The target is a GntR family transcriptional regulator.

Target sequence: MNVALLSIQIDRGSGIPVYLQVEERIRMLVRQGALVPGAALPTVRELAVELGVNANTVSRVYRQLQSDGVLVLERGVGTFVALEGAGIGGAMPKRDFNLLSKKAKEFIHLAKEAGMGSTETSQFIETLWKEVDDVKR

Starting nanobody (residues numbered sequentially along the chain): QVQLQESGGGLVQPGGSLRLSCAASGSDFSSYNFGWYRQVPGKERELVATITTSGGTRFADSARGRFTISRGNAKNTVYLQMNNLKPEDTAVYYCWSRGRLRIGINTWGQGTQVTVSS

A model of the two together, with the target as the first chain:
């Protein structure tokens, strides 16, 4: 049984772009400590083959994760989990407010376009909170 | 599944040297990345050094220039040479391994104590 394939699974029927699914799964593995600091990741080509996705998709994911400080590319050596240890490693990482803020701002923009005020928007989020399942490990 | 057995820890004076060994068994050694991590009680386990299947290495800033990591394919063993040891290097040192493509599947040794004390 190839356990690595079970660690990253792509749901093509979900409506979520494949690159976002791969990106979030790698973040989760780093956050959970399964991808430890300094660990090498597969090459873009290797991971693309393992996941059955286009290499450009994996390349996009690796570039975004480098931009976010999660991964580091060492030219001629490979791609690695970043060594800066605050919140990355074997312990549960701290929450990543940069991504959360970006998504929240996108949502707030849509709410304002719909004519919703701050109070109404907050109540809408509270209503939806009950419909979203708790995060599972 | 690979199994890891560390050795070479002990008590050493500041400025001294130790060589840690990690014997790997139970799998194809050449297919695995390896590394050394260390942990001080009450703190998170932290990177010391890693070495890939192709021999590429990475080091934490605290280890760069003082420590080297190597792999002996004939002996299925990974080595950490630690020179110019400081009291801050006192920790339990763990050998780590992961199959090159087996993302998220880590193997850890039991750990070996290194104590640097004057």
């Amino acid at each position: 049984m190839n356990v690595a394939l079970l660690s990253i699974q792509i749901d093509r029927g979900s409506g979520i772009p494949v690159y976002l699914q791969v990106e979030e799964r790698i973040r989760m593995l780093v956050r959970q400590g399964a991808l430890v600091p300094g660990a090498a990741l597969p090459t873009v080509r290797e991971l693309a083959v393992e996941l059955g996705v286009n290499a450009n998709t994996v390349s996009r994911v690796y570039r975004q994760l480098q931009s976010d400080g999660v991964l580091v590319l060492e030219r001629g050596v490979g791609t690695f989990v970043a060594l800066e240890g605050a919140g990355i490693g074997g312990a549960m990482p701290k929450r990543d407010f940069n991504l959360l803020s970006k998504k929240a701002k996108e949502f707030i923009h849509l709410a304002k376009e719909a004519g919703m005020g701050s109070t109404e928007t907050s109540q809408f989020i509270e209503t939806l909170w009950k419909e979203v399942d708790d995060v599972k490990r | 599944q690979v199994q890891l057995q560390e050795s070479g820890g002990g008590l050493v004076q500041p400025g001294g040297s130790l060589r840690l060994s990690c014997a790997a068994s139970g799998s194809d050694f050449s297919s695995y990345n390896f590394g050394w991590y260390r942990q001080v009680p009450g703190k998170e386990r932290e990177l010391v050094a890693t070495i890939t299947t192709s021999g590429g290495t990475r080091f934490a800033d605290s280890a760069r220039g003082r420590f080297t990591i190597s792999r002996g394919n004939a002996k299925n063993t990974v080595y950490l040479q630690m020179n110019n040891l400081k009291p801050e290097d006192t920790a339990v040192y763990y050998c780590w391994s992961r199959g090159r493509l087996r993302i998220g599947i880590n193997t850890w040794g039991q750990g070996t104590q290194v104590t640097v004390s004057s």

All structures and binding changes described here come from computational prediction, not from measurement.

## Design 1: R98Q

In the R98Q variant, predicted recognition of the target is improved over the starting nanobody, the first incumbent. With arginine at this CDR3 position, the binder has no reliably modelled placement. With glutamine, it settles so that Q98 grazes target loop residues A34, L35, A39 and A40. A shorter, neutral side chain plausibly suits this nonpolar stretch better than a long, charged one. R98Q is carried forward.

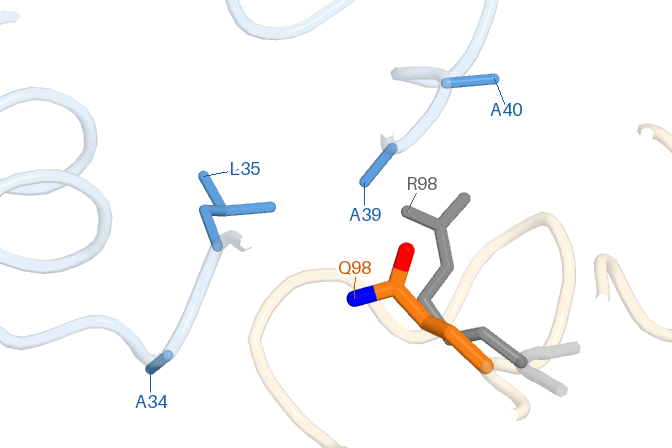
R98Q beside target A34, L35, A39 and A40, with the old side chain gray, the new one orange and target residues blue. Dashes in these pictures mark polar contacts in a single prediction; the description keeps to bonds found in a majority of the models.

## Design 2: W96L, I105S, N106D

Together, W96L, I105S and N106D sharply reduce predicted engagement relative to the incumbent. Before these CDR3 mutations, W96 rests on target V36 and A39, I105 brushes target V3, L6 and S7, and N106 hydrogen-bonds to the backbone of target A34. Afterwards, the binder cannot be placed with any certainty. The set removes hydrophobic surface and adds a charge, but no single mutation can be blamed.

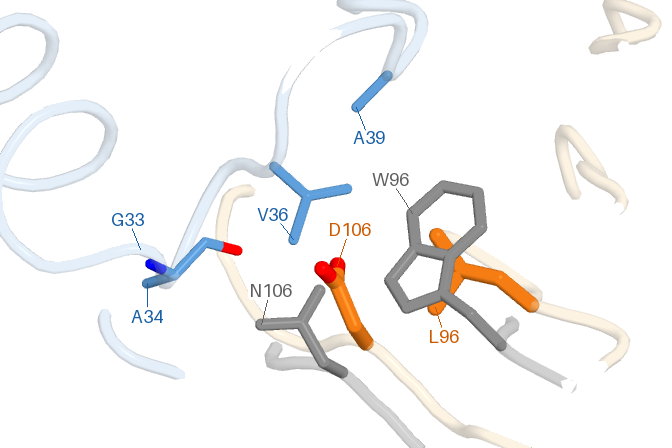
W96L and N106D with target G33, A34, V36 and A39.

## Design 3: I103L, G104E, N106S

With I103L, G104E and N106S in place, the binder is predicted to underperform the incumbent. In CDR3, I103 contacts target I8 and P42 and forms a backbone hydrogen bond to target S7, whereas L103 lies against L35 and P42. E104 presses on target L6 and S7, where glycine made only light contact, and S106 lacks the bond to target A34. In CDR2, R58 gains contact with target L83, but T50 loses its bond to target G38. These combined mutations cannot be judged separately here.

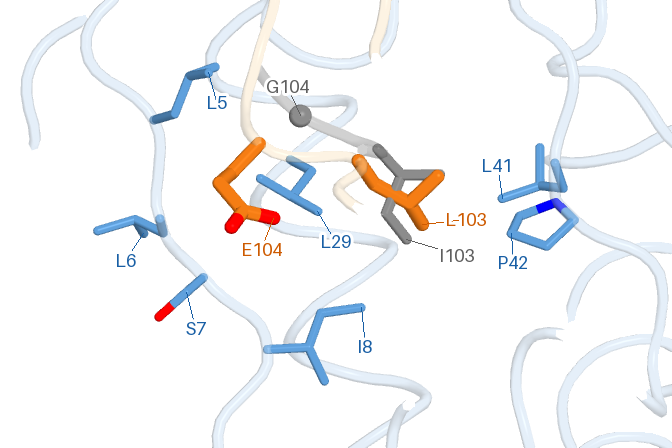
I103L and G104E among target L6, S7, I8 and P42.

## Design 4: I105V

Following I105V, computed affinity stays near that of the incumbent. I105 only skims target V3, L6 and S7, and the shorter valine makes no lasting contact. This CDR3 side chain appears peripheral enough to be trimmed at little cost. The incumbent keeps I105.

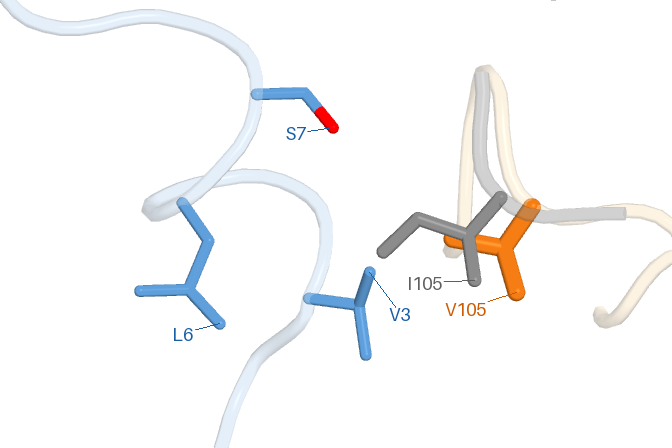
I105V near target V3, L6 and S7.

## Design 5: F59S

F59S gives a binder predicted to be on par with the incumbent. In CDR2, F59 has a glancing contact with target L83 that serine does not keep, while binder I103 shifts from target I8 to L6. The aromatic ring evidently contributes little to the interface. The mutation is not adopted.

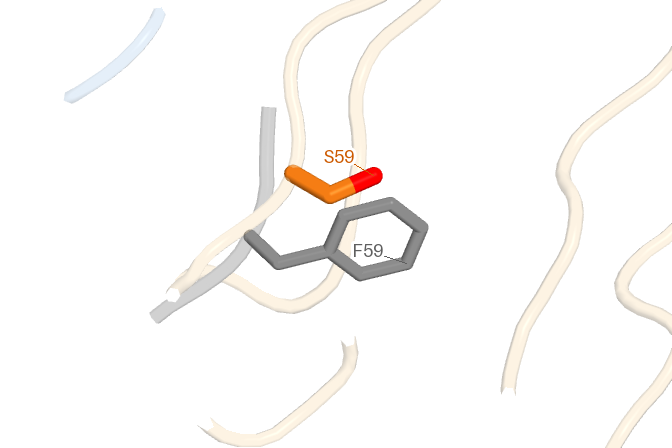
F59S, with no target residue near enough to be drawn.

## Design 6: G99H

G99H is classed by the prediction as affinity-enhancing relative to the incumbent. Neither glycine nor histidine holds a persistent target contact at this CDR3 position, so the contacts do not explain the gain. Replacing glycine may restrict the loop's flexibility, though that is conjecture. G99H joins R98Q in the incumbent.

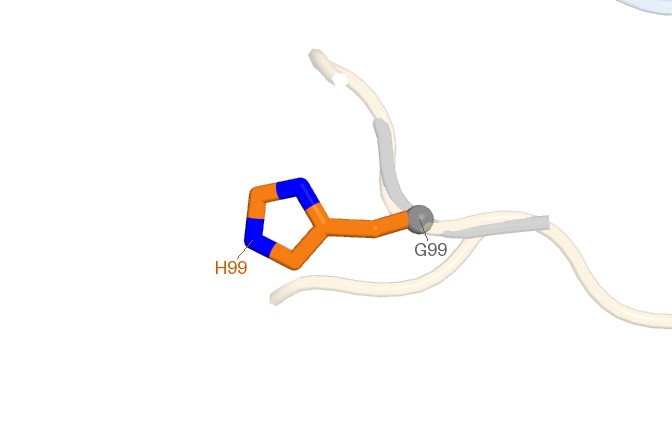
G99H, with no target residue within drawing range.

## Design 7: T50E

In the T50E variant, modelled recognition is far poorer than in the incumbent. Binder T50 sits against target G38 and hydrogen-bonds to its backbone, whereas E50 lies against target F80 instead. Binder Q98 gains a bond to the backbone of target A40, while I103 loses its bond to target S7. Glutamate is probably too long for the close approach to G38, and its charge gains no partner. T50 stays.

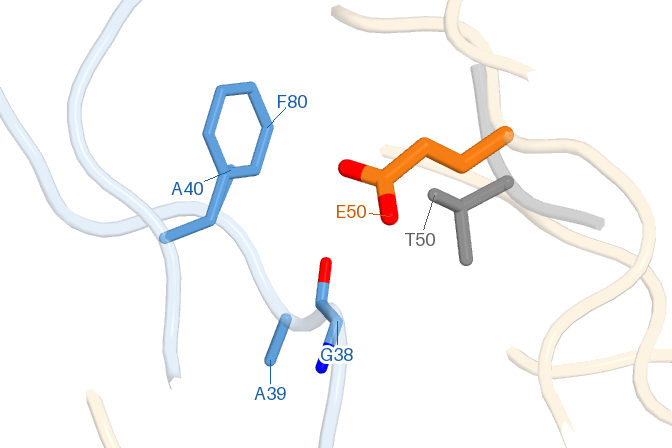
T50E with target G38, A39, A40 and F80.

## Design 8: L101W

The predicted effect of L101W is a large drop in engagement relative to the incumbent. Leucine and tryptophan at this CDR3 position both lie against target P42 and E46, so the contacts offer no clear explanation. The rigid indole may simply fit this surface less well. L101 is retained.

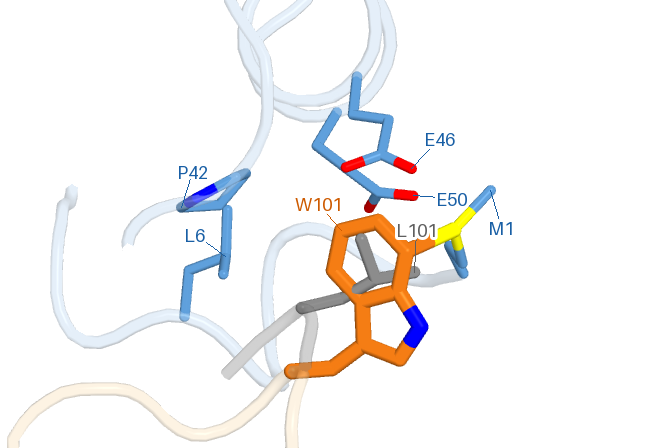
L101W beside target P42, E46 and E50.

## Design 9: T50S

With T50S in place, the binder is expected to roughly match the incumbent. Serine loses threonine's hydrogen bond to target G38 and keeps only a faint contact there, while binder I103 gains contact with target L35. Set beside T50E, this suggests that a small, uncharged side chain matters more than the bond itself. The incumbent is unchanged.

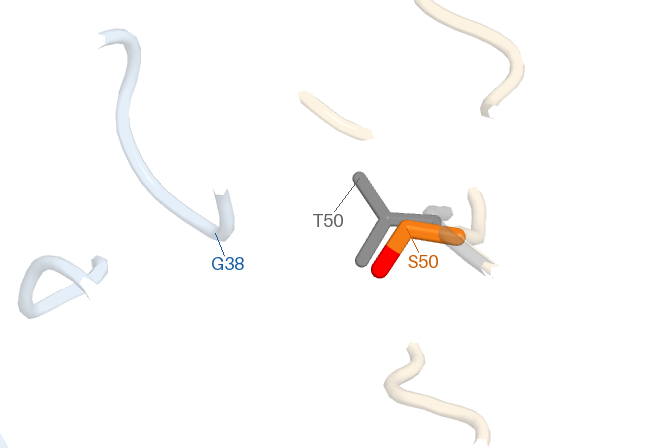
T50S next to target G38.

## Design 10: I103W

After I103W, predicted affinity falls far below that of the incumbent. Tryptophan keeps isoleucine's contacts with target I8 and P42 and also reaches I26, L29, L35, L41 and L47. However, the backbone bond to target S7 disappears, and binder W108 leaves target V36. Accommodating the ring among these hydrophobic residues may displace the binder, so broader contact need not mean a better fit. I103 stays.

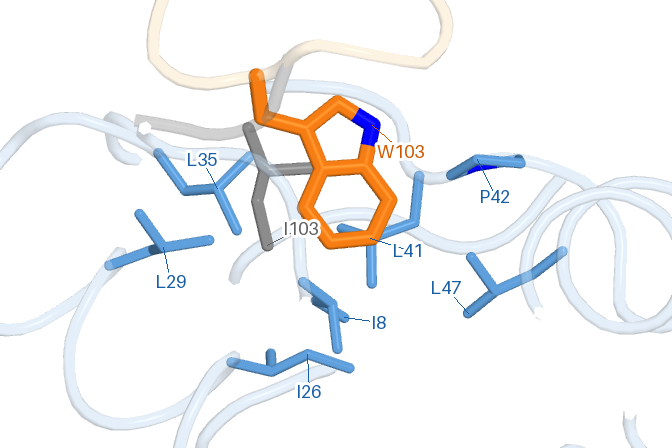
I103W among target I8, I26, L29, L35, L41, P42 and L47, with the old binder laid onto the new pose.

## Design 11: W96F

W96F yields a binder predicted to be poorer than the incumbent. Tryptophan spans target V36 and A39, but phenylalanine reaches only V36. Binder R102 gains a salt bridge with target E50, and I103 gains target L35 while losing its bond to S7. The larger ring seems to cover this nonpolar part of the target loop better, and W96 is kept.

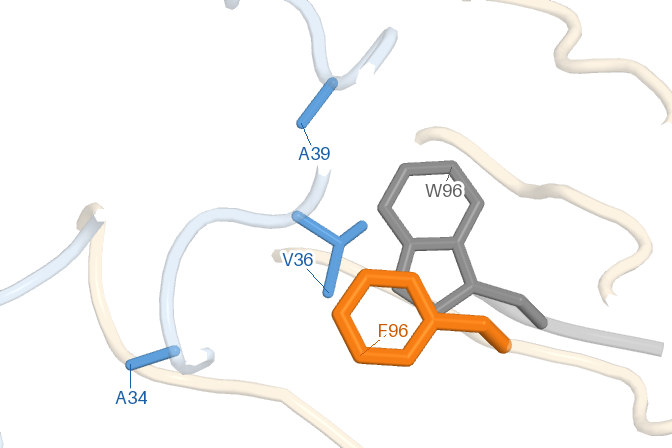
W96F with target A34, V36 and A39.

## Design 12: G104Y

G104Y is computed to be affinity-reducing against the incumbent. Glycine lightly contacts target S7, A34 and L35, whereas tyrosine leans on L6 and S7. Binder R58 and Q98 gain bonds to the target backbone at V81 and A40, respectively, but T50 loses its bond to target G38. Binder I103 gives up target S7 and I8 for L35. Such scattered changes suggest that the added bulk shifts the binder's seating. The mutation is dropped.

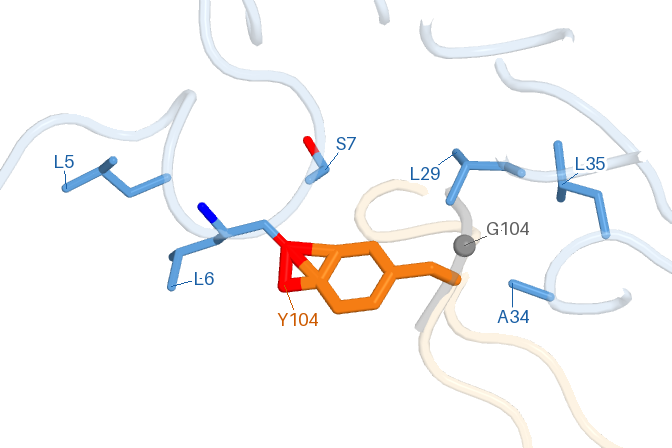
G104Y amid target L6, S7, A34 and L35.

## Design 13: G104M

In the G104M variant, predicted recognition is poorer than in the incumbent. Methionine lies against target L29 and A34, and binder I103 gains target L35. However, the hydrogen bonds from binder T50, I103 and N106 to target G38, S7 and A34, respectively, are lost. Even a flexible hydrophobic side chain appears to disturb the arrangement that glycine permits. G104 remains.

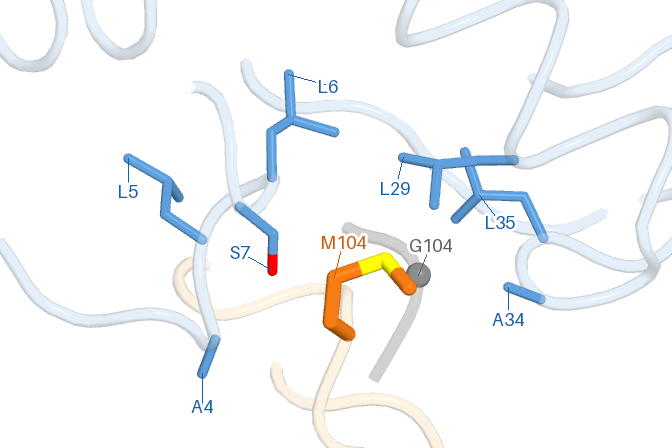
G104M near target S7, L29, A34 and L35.

## Design 14: N106S

N106S leaves modelled engagement comparable to the incumbent's. Asparagine's hydrogen bond to the backbone of target A34 gives way to a slight touch. Binder T52 loses target F80, and I103 gains target L35 while losing its bond to S7. Neither hydrogen bond seems essential, and the decline in design 3 more likely involves I103L, G104E or the combination. The incumbent keeps N106.

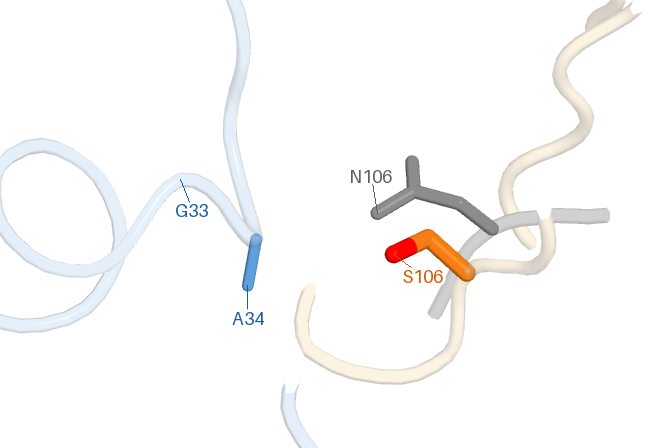
N106S beside target G33 and A34.

## Design 15: N33D, T50V, R58L

With N33D, T50V and R58L in place, the binder is predicted to outperform the incumbent. In CDR1, D33 grazes target A40 just as asparagine did. In CDR2, V50 keeps the contact with target G38 without the hydrogen bond. R58 had formed a salt bridge with target E74 and rested on F80, whereas L58 lies against G38, E74 and F80.

Elsewhere, binder Q98 gains a bond to the backbone of target A40, L101 reaches target E50, I103 moves from target I8 to L35, and W108 leaves target V36. Nonpolar coverage around G38 and F80 may outweigh the lost polar interactions, although no mutation can be credited alone. All three are carried forward.

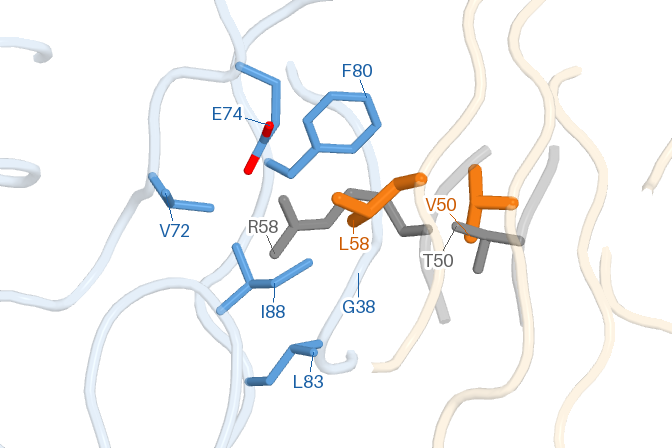
T50V and R58L with target G38, E74, F80 and L83.

## Design 16: Q98I

Following Q98I, expected affinity drops steeply from the incumbent's level. Glutamine hydrogen-bonds to the backbone of target A40, while isoleucine cannot and merely brushes A34, L35 and A39. Binder W108 regains target V36. Together with the starting arginine, this suggests that the site favors a neutral polar group able to pair with the loop's backbone. Q98 is retained.

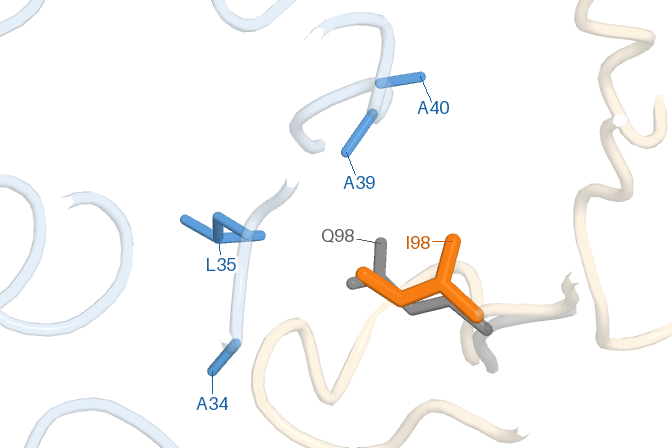
Q98I alongside target A34, L35, A39 and A40.

## Design 17: G104N

G104N is predicted to give a poorer binder than the incumbent. Glycine's light contacts with target A34 and L35 become equally light ones with A4 and S7, and binder L58 loses target G38. Since aromatic, aliphatic and polar replacements all fare worse, the position probably needs glycine's small size or backbone freedom. G104 is kept.

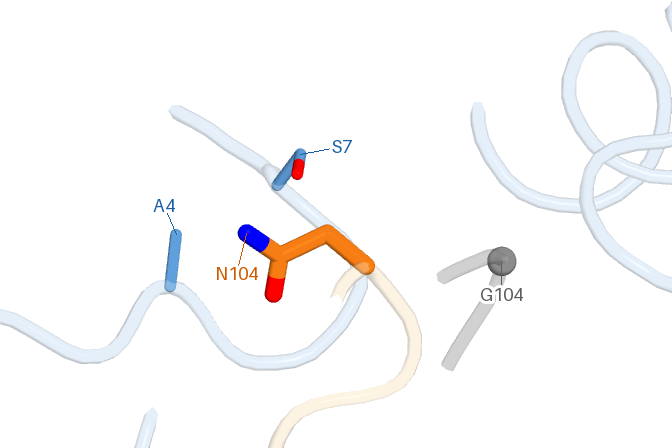
G104N near target A4 and S7, with the old binder laid onto the new pose.

## What the target favors

The best overall is design 15, carrying N33D, T50V, R58L, R98Q and G99H. It has a confidently modelled interface and is predicted to bind far better than the starting nanobody.

Final sequence: QVQLQESGGGLVQPGGSLRLSCAASGSDFSSYDFGWYRQVPGKERELVAVITTSGGTLFADSARGRFTISRGNAKNTVYLQMNNLKPEDTAVYYCWSQHRLRIGINTWGQGTQVTVSS

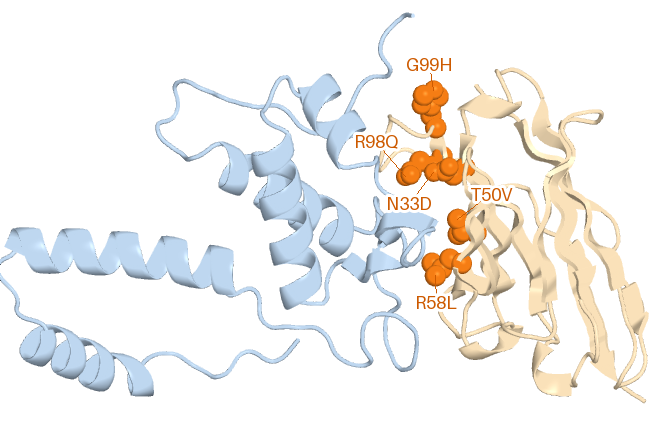
The final complex, with the target pale blue, the binder pale orange and side chains that differ from the start as orange spheres.

The predictions favor a binder that covers the target loop from A34 to P42 with nonpolar side chains while hydrogen-bonding to its backbone. Binder W96 supplies a broad ring over target V36 and A39, and Q98 supplies a neutral amide for the A40 backbone. Framework Y37 contacts target V36 and bonds to the P37 backbone. Binder N106 bonds to target A34, though serine is tolerated.

Around target G38, F80 and L83, the favored binder surface is uncharged and largely aliphatic: L47, V50, T52 and L58, with position 50 kept small. On the other side, medium-sized aliphatic residues suit binder positions 101 and 103, which flank target P42, while binder R100 forms a salt bridge with target E46. Histidine is preferred to glycine at binder position 99, for reasons that remain unclear.

The predictions disfavor arginine or isoleucine at binder position 98, glutamate at 50, a smaller ring at 96, tryptophan at 101 or 103, and every tested replacement of G104.